The target was a STAS domain-containing protein from Herbidospora.

Target sequence: METAPFLIEIENPEPGTTRLTLSGDFDYTTSGDLAAMTPTLVSHGLMMLEVDLTGVTFIDSSGLATLIHLYHAAEEHPAEMRFVGMTPYIAHLFEVTALDQVFNLPTSAA

Starting minibinder sequence: SSLKEKDKKEIKDIAYIMLKQTKSFSPKAREIFSKLIKFLVHAVYGGNDEAADAVLSLLIKLAKHLPEKQKKQLMPQLKKTAKVFEKLKKQ

Structure prediction before any mutation:
């Protein structure tokens, strides 16, 4: 079982919507690729950023930090960001860190 | 990690204070903030300064939307934590 390469796929299924599909290991060695693309992904005209993590085999704190930065960029644009796919492994990490709630919270959830 | 053991302990001590403060929050806010504060400590002790800074920034953003009483309790602790990271950025 050799490691799969980290891949970033970008689609525009409809005007104002960008679909970001990640696959492979999303960690401290690979997260920089997505971080560098954030200004491009969150560009003029974006309304919805859909993130598909179904193909992500591993994620560490650096990958999670990159998702947090992407979330902030989308929020400040503004654009919505939502996850359209993830494995049970990723879903569990989101749950224990509260990121599942943060990424879907209205602004006054305190 | 550029954080020294003294700095990690200072952040952990502040985190314990913050965790106690969250006990007065609404159930949903308590769950979110307690999990994120624990995530912050995990990132700090794991040596991942970037992740720790990202989680801290998120905590500060979320704290701005807390009811005023709870914001006045939590924000000073978050700012103290931020100062620990600020001195490291100047190294």
């Amino acid at each position: 079982m050799e490691t799969a390469p980290f891949l970033i796929e970008i689609e525009n299924p409809e005007p104002g919507t960008t679909r970001l599909t990640l696959s492979g290991d999303f960690d401290y060695t690979t997260s920089g690729d997505l971080a560098a693309m954030t200004p491009t992904l969150v560009s003029h005209g974006l309304m919805m950023l859909e993130v598909d993590l179904t193909g992500v085999t591993f994620i560490d704190s650096s990958g999670l930090a990159t998702l947090i930065h992407l979330y902030h960029a989308a929020e400040e644009h503004p654009a919505e960001m939502r996850f359209v796919g993830m494995t049970p492994y990723i879903a569990h990490l989101f749950e224990v860190t509260a990121l599942d709630q943060v990424f879907n919270l209205p602004t006054s959830a305190a | 990690s550029s954080l020294k053991e003294k700095d990690k302990k200072e952040i952990k001590d502040i985190a314990y204070i913050m965790l106690k403060q969250t006990k007065s929050f609404s159930p949903k806010a308590r769950e979110i903030f307690s999990k994120l504060i624990k995530f912050l400590v995990h990132a700090v002790y794991g040596g991942n300064d970037e992740a720790a800074d990202a989680v801290l920034s998120l905590l500060i953003k979320l704290a701005k939307h807390l009811p005023e009483k709870q914001k006045k309790q939590l924000m000073p602790q978050l700012k103290k934590t931020a100062k620990v990271f600020e001195k490291l950025k100047k190294q």

All structures, and all judgments of whether a mutation helped, hurt or preserved binding, were computed rather than measured.

The first variant paired Leu58Phe with Leu66Phe. Binder Leu58, on helix 3, rested against target Ile68, His72 and Val102, while Leu66, in a binder loop, had no lasting contact. When placed in the parent sequence (the best design so far, here the start), the pair shifted predicted binding very unfavorably. No reliable bound structure emerged. A rigid ring may have crowded position 58, but either mutation could have been responsible.

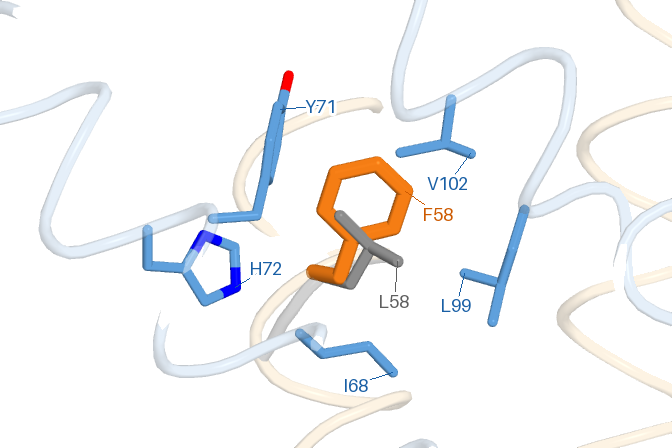
Leu58Phe overlaid on the parent's pose, with the old side chain gray, the new one orange and target residues, including Ile68, His72 and Val102, blue. Dashes in these pictures mark polar contacts in a single prediction; the text counts only contacts that most of the models share.

Ile32Asp changed a residue on binder helix 2 that lay against target Gln101. The predicted outcome, compared with the parent sequence, was a large loss. The binder could not be placed with confidence. Aspartate is shorter than isoleucine and costly to remove from water, so it probably suited this packing role poorly.

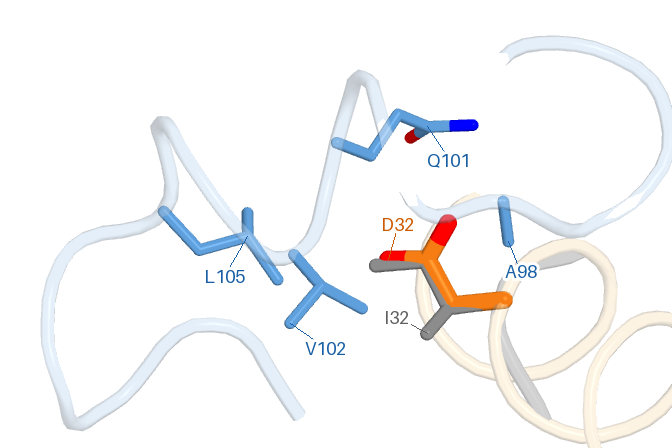
Ile32Asp overlaid on the parent's pose, near target Ala98, Gln101 and Val102.

Ala54Val came with Leu66Val in the binder's loop. The methyl group of Ala54, on helix 3, had fitted against target Ala65 and Ile68. The model said the pair greatly weakened the interface. It offered no dependable geometry, although valine's branched side chain may have needed more room than position 54 allowed.

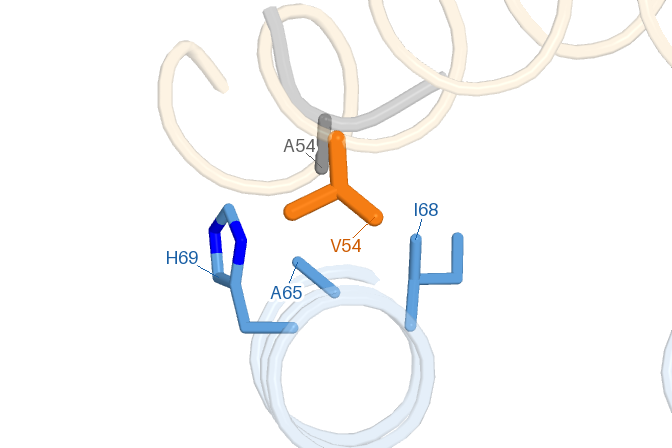
Ala54Val overlaid on the parent's pose, facing target Ala65, Ile68 and His69.

Glu31Tyr and Ala54Trp introduced two aromatic rings. Binder Glu31, on helix 2, had hydrogen-bonded to target Gln101, and Ala54 had met target Ala65 and Ile68. With the parent sequence as the baseline, predicted affinity fell sharply. The bound arrangement was uncertain. Tryptophan, like valine, may have held the helices apart, though losing the glutamate could also have mattered.

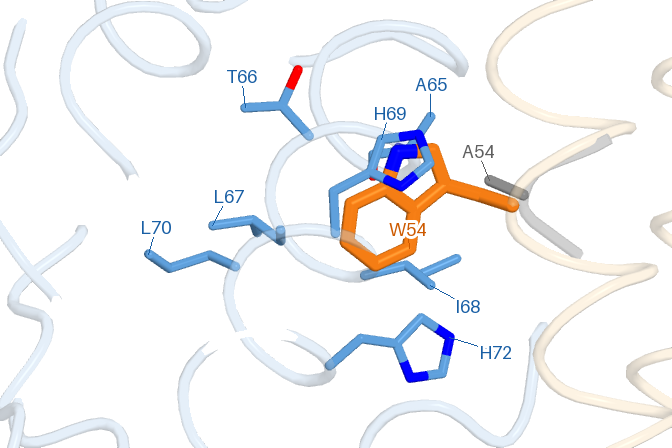
Ala54Trp overlaid on the parent's pose, among target Ala65, Ile68, His69 and His72.

Glu31His and Leu58Ile altered the binder's hydrogen-bond partner for target Gln101 and its contact with target Ile68, His72 and Val102. The computed verdict was greatly reduced binding. No new contacts could be trusted. Isoleucine matches leucine in size but branches nearer the backbone, and histidine lacks glutamate's negative charge, so either might have disturbed the fit.

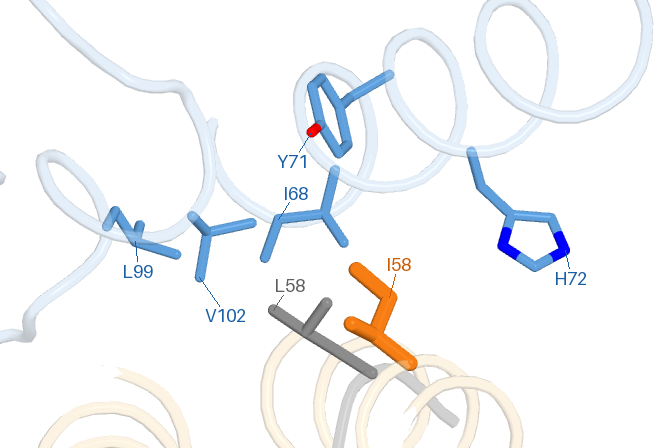
Leu58Ile beside target Ile68, His72, Leu99 and Val102.

Asp13His was combined with Lys61His. Binder Asp13, on helix 1, had no regular target partner, whereas Lys61, on helix 3, leaned on target His72 and formed salt bridges with target Glu75 and Glu76. As I read the prediction, this was a loss for binding, though milder than the preceding ones. The complex was poorly defined. Histidine, shorter and mostly neutral, probably could not replace lysine's charge pairing.

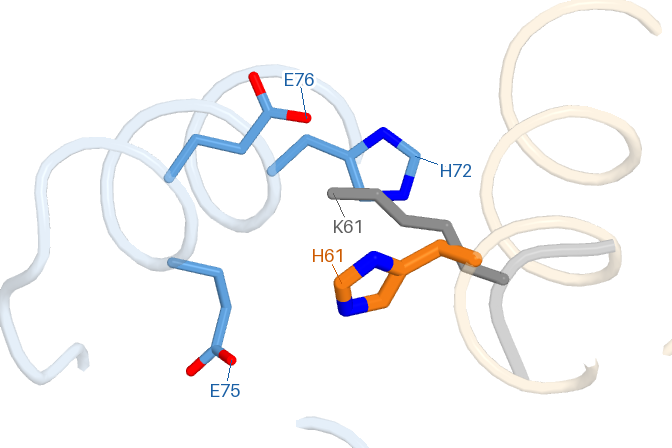
Lys61His beside target His72, Glu75 and Glu76.

Phe39Ser was tested with Leu58Phe. Binder Phe39, on helix 2, had covered target Leu64 and Thr97, while Leu58 met target Ile68, His72 and Val102. Placed in the parent sequence, these mutations moved predicted binding strongly for the worse. The model found no convincing placement. Serine would leave much of the ring's nonpolar space empty, but its effect could not be separated from that of Leu58Phe.

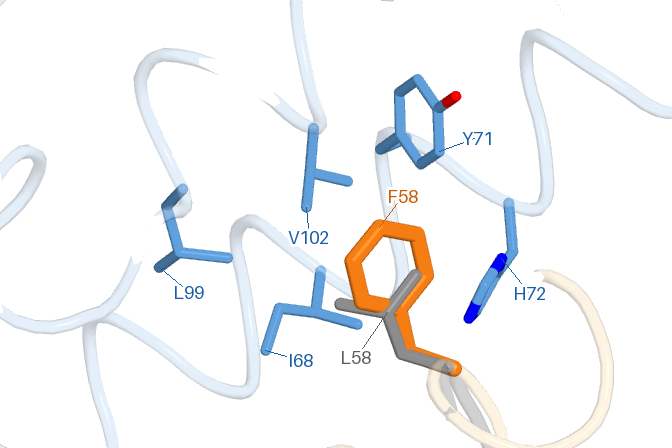
Leu58Phe overlaid on the parent's pose, near target Ile68, Tyr71, His72 and Val102.

Lys28Tyr replaced a residue on binder helix 2 that only grazed target Gln101. Relative to the parent sequence, the computed outcome was a large loss. No trustworthy complex resulted, and so faint an original contact did not explain the size of the effect.

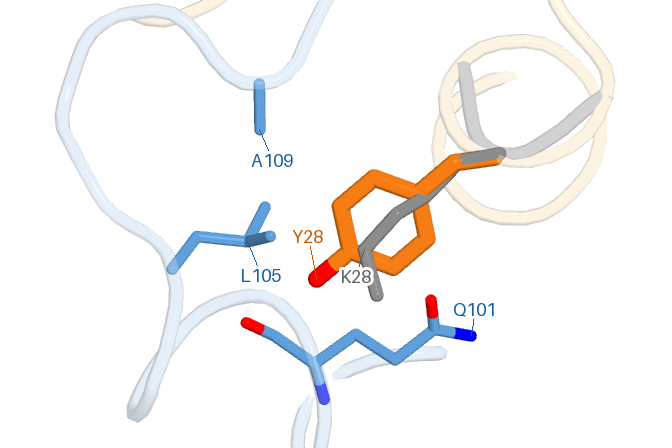
Lys28Tyr overlaid on the parent's pose, near target Gln101, Leu105 and Ala109.

Ala51Gly removed a methyl group on binder helix 3 that touched target Ser61. According to the model, the interface became much weaker. The binder's position was left unresolved. Glycine offers less packing surface and tends to destabilize helices, and both effects may have contributed.

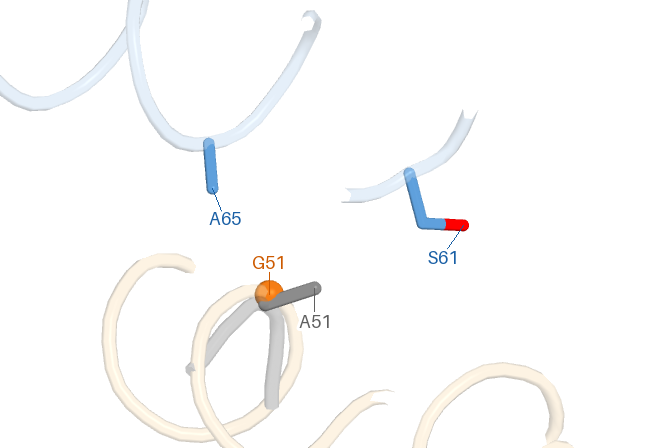
Ala51Gly overlaid on the parent's pose, opposite target Ser61 and Ala65.

Arg30Gln and Gly46Glu changed two residues on binder helix 2, neither in consistent contact with the target. Against the parent sequence, still the starting design, they raised predicted affinity greatly, and both were carried forward. Glu46 formed a hydrogen bond to target Ser61, while Gln30 remained without a partner. Elsewhere, binder Ala54 lost contact with target Ile68, and binder Leu58 with target His72. The new bond, perhaps helped by replacing a flexible glycine in a helix, was a plausible cause, although this variant alone could not assign credit.

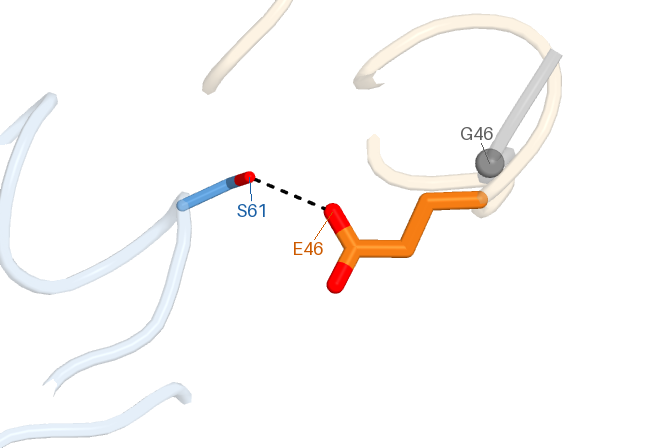
Gly46Glu beside target Ser61.

Ala51Leu and Leu58Met both lay on binder helix 3, where Ala51 touched target Ser61 and Leu58 now touched target Ile68 and Val102. The predicted verdict was much poorer binding. Yet Leu51 reached target Ser61, Leu64 and Ala65, and Met58 reached target Ile68, His72, Leu99 and Val102. Binder Phe39, Glu50 and Ala54 also gained contact with target Leu99, Ala65 and Ile68, respectively. In exchange, the hydrogen bond from binder Asn48 to target Ser62 disappeared, as did the packing of binder Lys35 on target Val96 and binder Ala54 on target Ala65. The longer side chains may have shifted the binder into a poorer fit despite the added contacts.

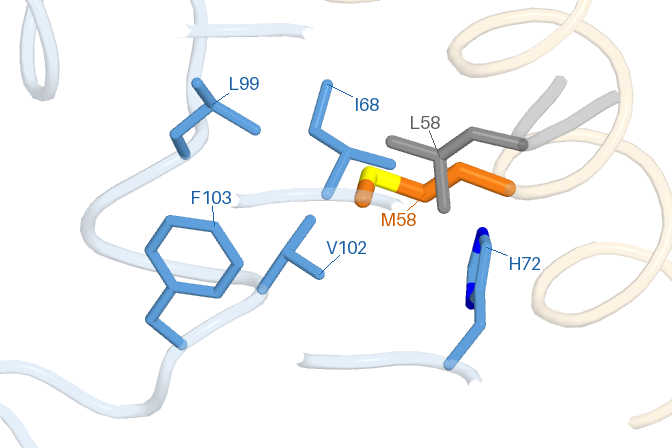
Leu58Met among target Ile68, His72, Leu99 and Val102.

Lys28Leu and Leu58Ala changed the binder's glancing contact with target Gln101 and its packing against target Ile68 and Val102. To my eye, the prediction was a heavy loss for binding. No bound arrangement was credible. Alanine may have left a hollow over the nonpolar patch, though position 28 had also been sensitive when mutated alone.

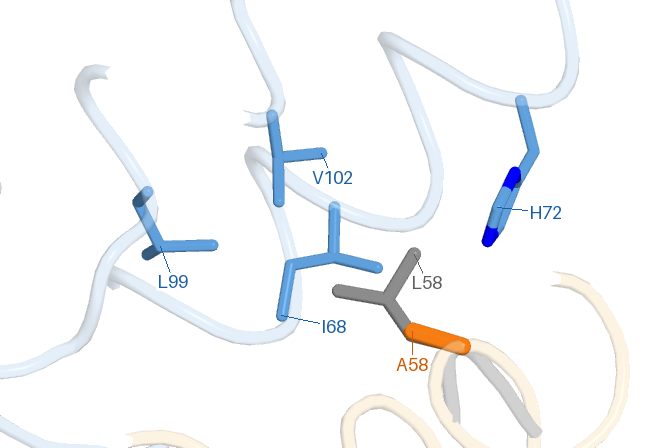
Leu58Ala overlaid on the parent's pose, facing target Ile68, Leu99 and Val102.

Lys61Tyr replaced the binder lysine that, in this parent sequence, packed against and hydrogen-bonded to target His72 while pairing with target Glu75 and Glu76. The mutation shifted modelled binding very unfavorably. Its contacts could not be established. Like histidine, tyrosine lacks a flexible, positively charged arm, which the two target glutamates probably favored.

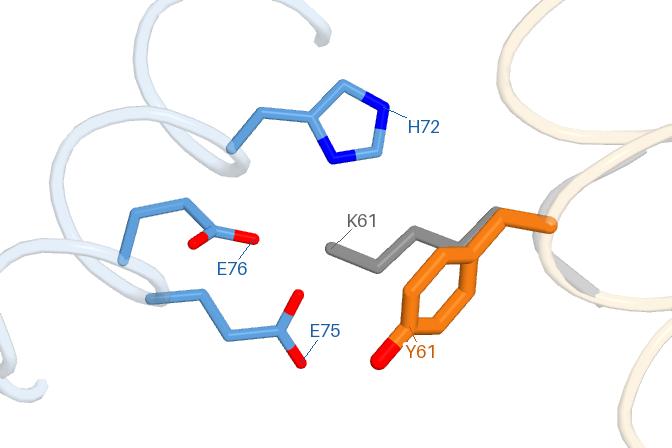
Lys61Tyr overlaid on the parent's pose, near target His72, Glu75 and Glu76.

Ala43Val enlarged a residue on binder helix 2 that had no persistent target contact. The predicted outcome against the parent sequence was a gain, and the mutation was kept. Val43 only brushed target Ser61, and binder Lys61 stopped packing against target His72. These contacts did not account for the gain; valine may have improved packing within the binder.

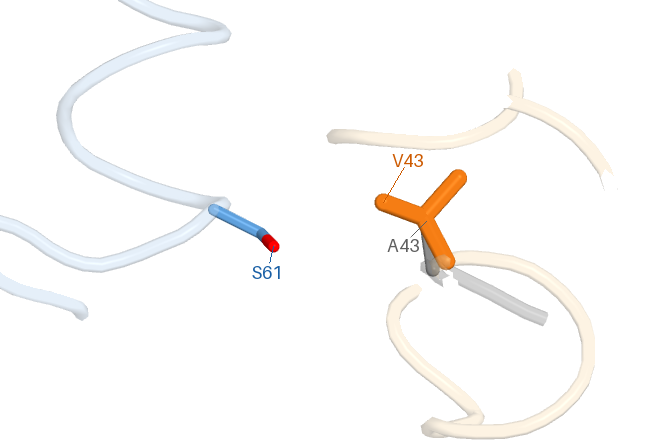
Ala43Val near target Ser61.

Leu58Asp put a carboxylate where the binder's leucine, in the updated parent sequence, touched target Ile68, His72 and Val102. The model said it severely weakened the interface. No well-defined complex remained. This mutation tested position 58 alone, and the likely cost was giving up hydrophobic packing while pressing a charge against nonpolar side chains.

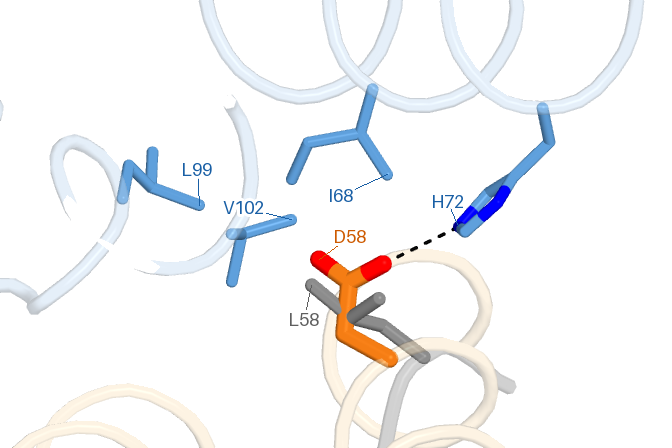
Leu58Asp facing target Ile68, His72, Leu99 and Val102.

Glu31Asp and Lys35Leu both fell on binder helix 2. Glu31 had hydrogen-bonded to target Gln101, while Lys35 lay along target Val96, Thr97 and Ala98 and hydrogen-bonded to the backbone of target Glu95. Predicted affinity dropped far below that of the parent sequence. The docking was uncertain, but aspartate may have been too short for the first bond, and a leucine side chain could not donate the second.

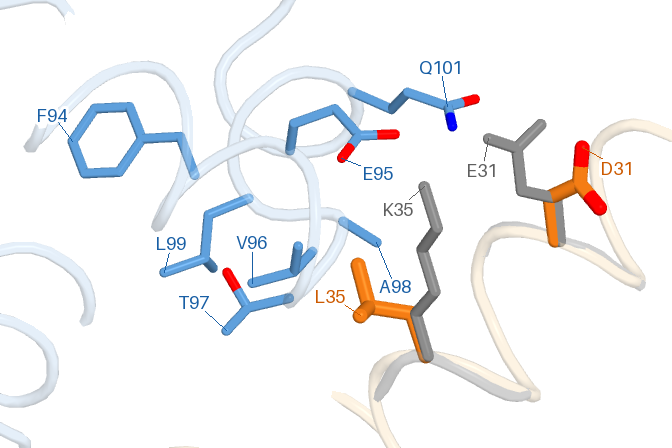
Lys35Leu and Glu31Asp overlaid on the parent's pose, near target Glu95, Ala98 and Gln101.

Lys35Leu was also paired with Lys28His, altering the binder's contacts along target Glu95 to Ala98 and its light touch on target Gln101. The computed verdict was sharply reduced binding. Again the model could not settle on a placement. Two losses sharing Lys35Leu suggested that this lysine mattered, although neither isolated it, and every variant at position 28 had also fared badly.

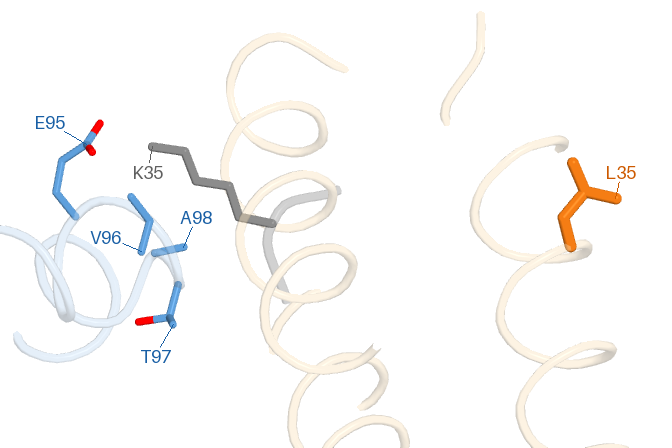
Lys35Leu overlaid on the parent's pose, alongside target Glu95, Val96, Thr97 and Ala98.

Gln30Arg restored the starting residue on binder helix 2, where glutamine had no stable target contact. The way I saw the prediction, it was a non-event for binding, and the parent sequence kept Gln30. Arginine found no partner on the target either. This indifference pointed to Gly46Glu as the source of the earlier paired gain.

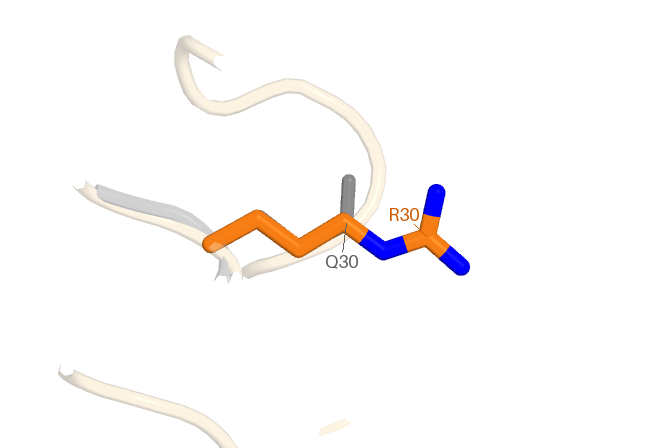
Gln30Arg, with no target residue close enough to be drawn.

Glu50Tyr and His65Lys changed binder helix 3, where Glu50 had skimmed target His69 and His65 had no sustained contact. Placed in the parent sequence, they shifted predicted binding favorably, and both were retained. Tyr50 lay against target Ser62, Ala65 and His69 and hydrogen-bonded to target Thr66. Binder Lys65 formed a salt bridge with target Glu75. A broad ring with a polar tip and an added complementary charge could each have helped, but their shares were not separated.

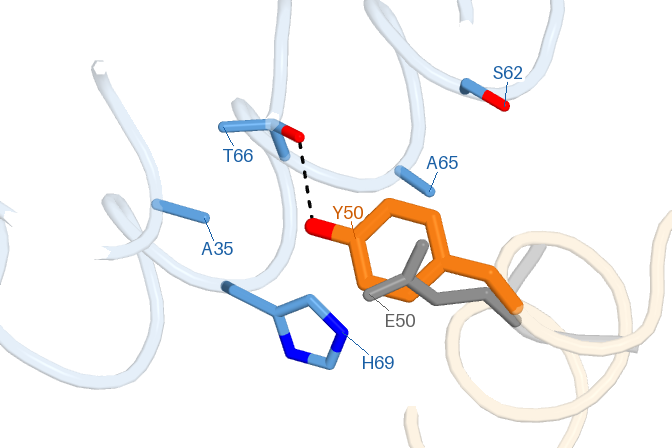
Glu50Tyr among target Ser62, Ala65, Thr66 and His69.

The best design overall carried Arg30Gln, Ala43Val, Gly46Glu, Glu50Tyr and His65Lys. It ranked far above the start in predicted binding, and its interface was modelled with confidence.

Final sequence: SSLKEKDKKEIKDIAYIMLKQTKSFSPKAQEIFSKLIKFLVHVVYEGNDYAADAVLSLLIKLAKKLPEKQKKQLMPQLKKTAKVFEKLKKQ

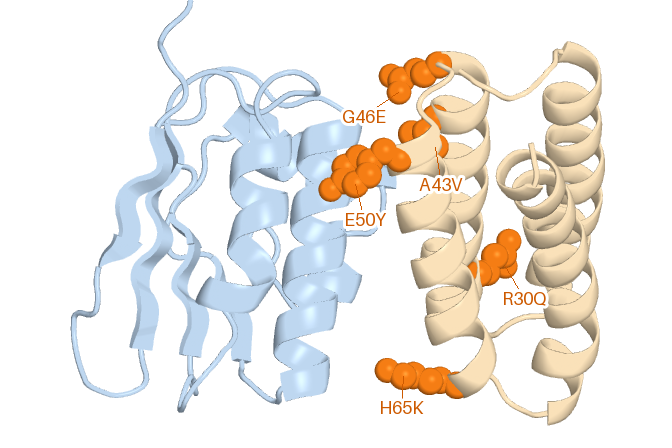
The whole final complex, with the target pale blue, the binder pale orange and side chains that differ from the start as orange spheres.

Against this target, the predictions favored a closely fitted nonpolar center on binder helices 2 and 3. Binder Phe39 covered target Leu64 and Thr97, and binder Leu58 met target Ile68, His72 and Val102. Small alanines at binder positions 51 and 54 sat against the target helix running through Ser61 to His69, and valine was preferred to alanine at binder position 43.

Around that center, they favored side chains able to reach polar partners. Binder Glu31 bonded to target Gln101, with binder Ile32 packed alongside, and binder Lys35 reached the backbone of target Glu95. Binder Glu46, Asn48 and Tyr50 hydrogen-bonded to target Ser61, Ser62 and Thr66, respectively, while binder Lys61 and Lys65 paired with target Glu76 and Glu75.

The clearest things to avoid in the binder, according to the predictions, were aspartate at 32 or 58, glycine at 51 and tyrosine at 28 or 61. With less certainty, because the mutations came in pairs, they also disfavored enlarging Ala51 or Ala54, reshaping Leu58, shrinking Phe39 and replacing the hydrogen-bonding side chains of Glu31 and Lys35.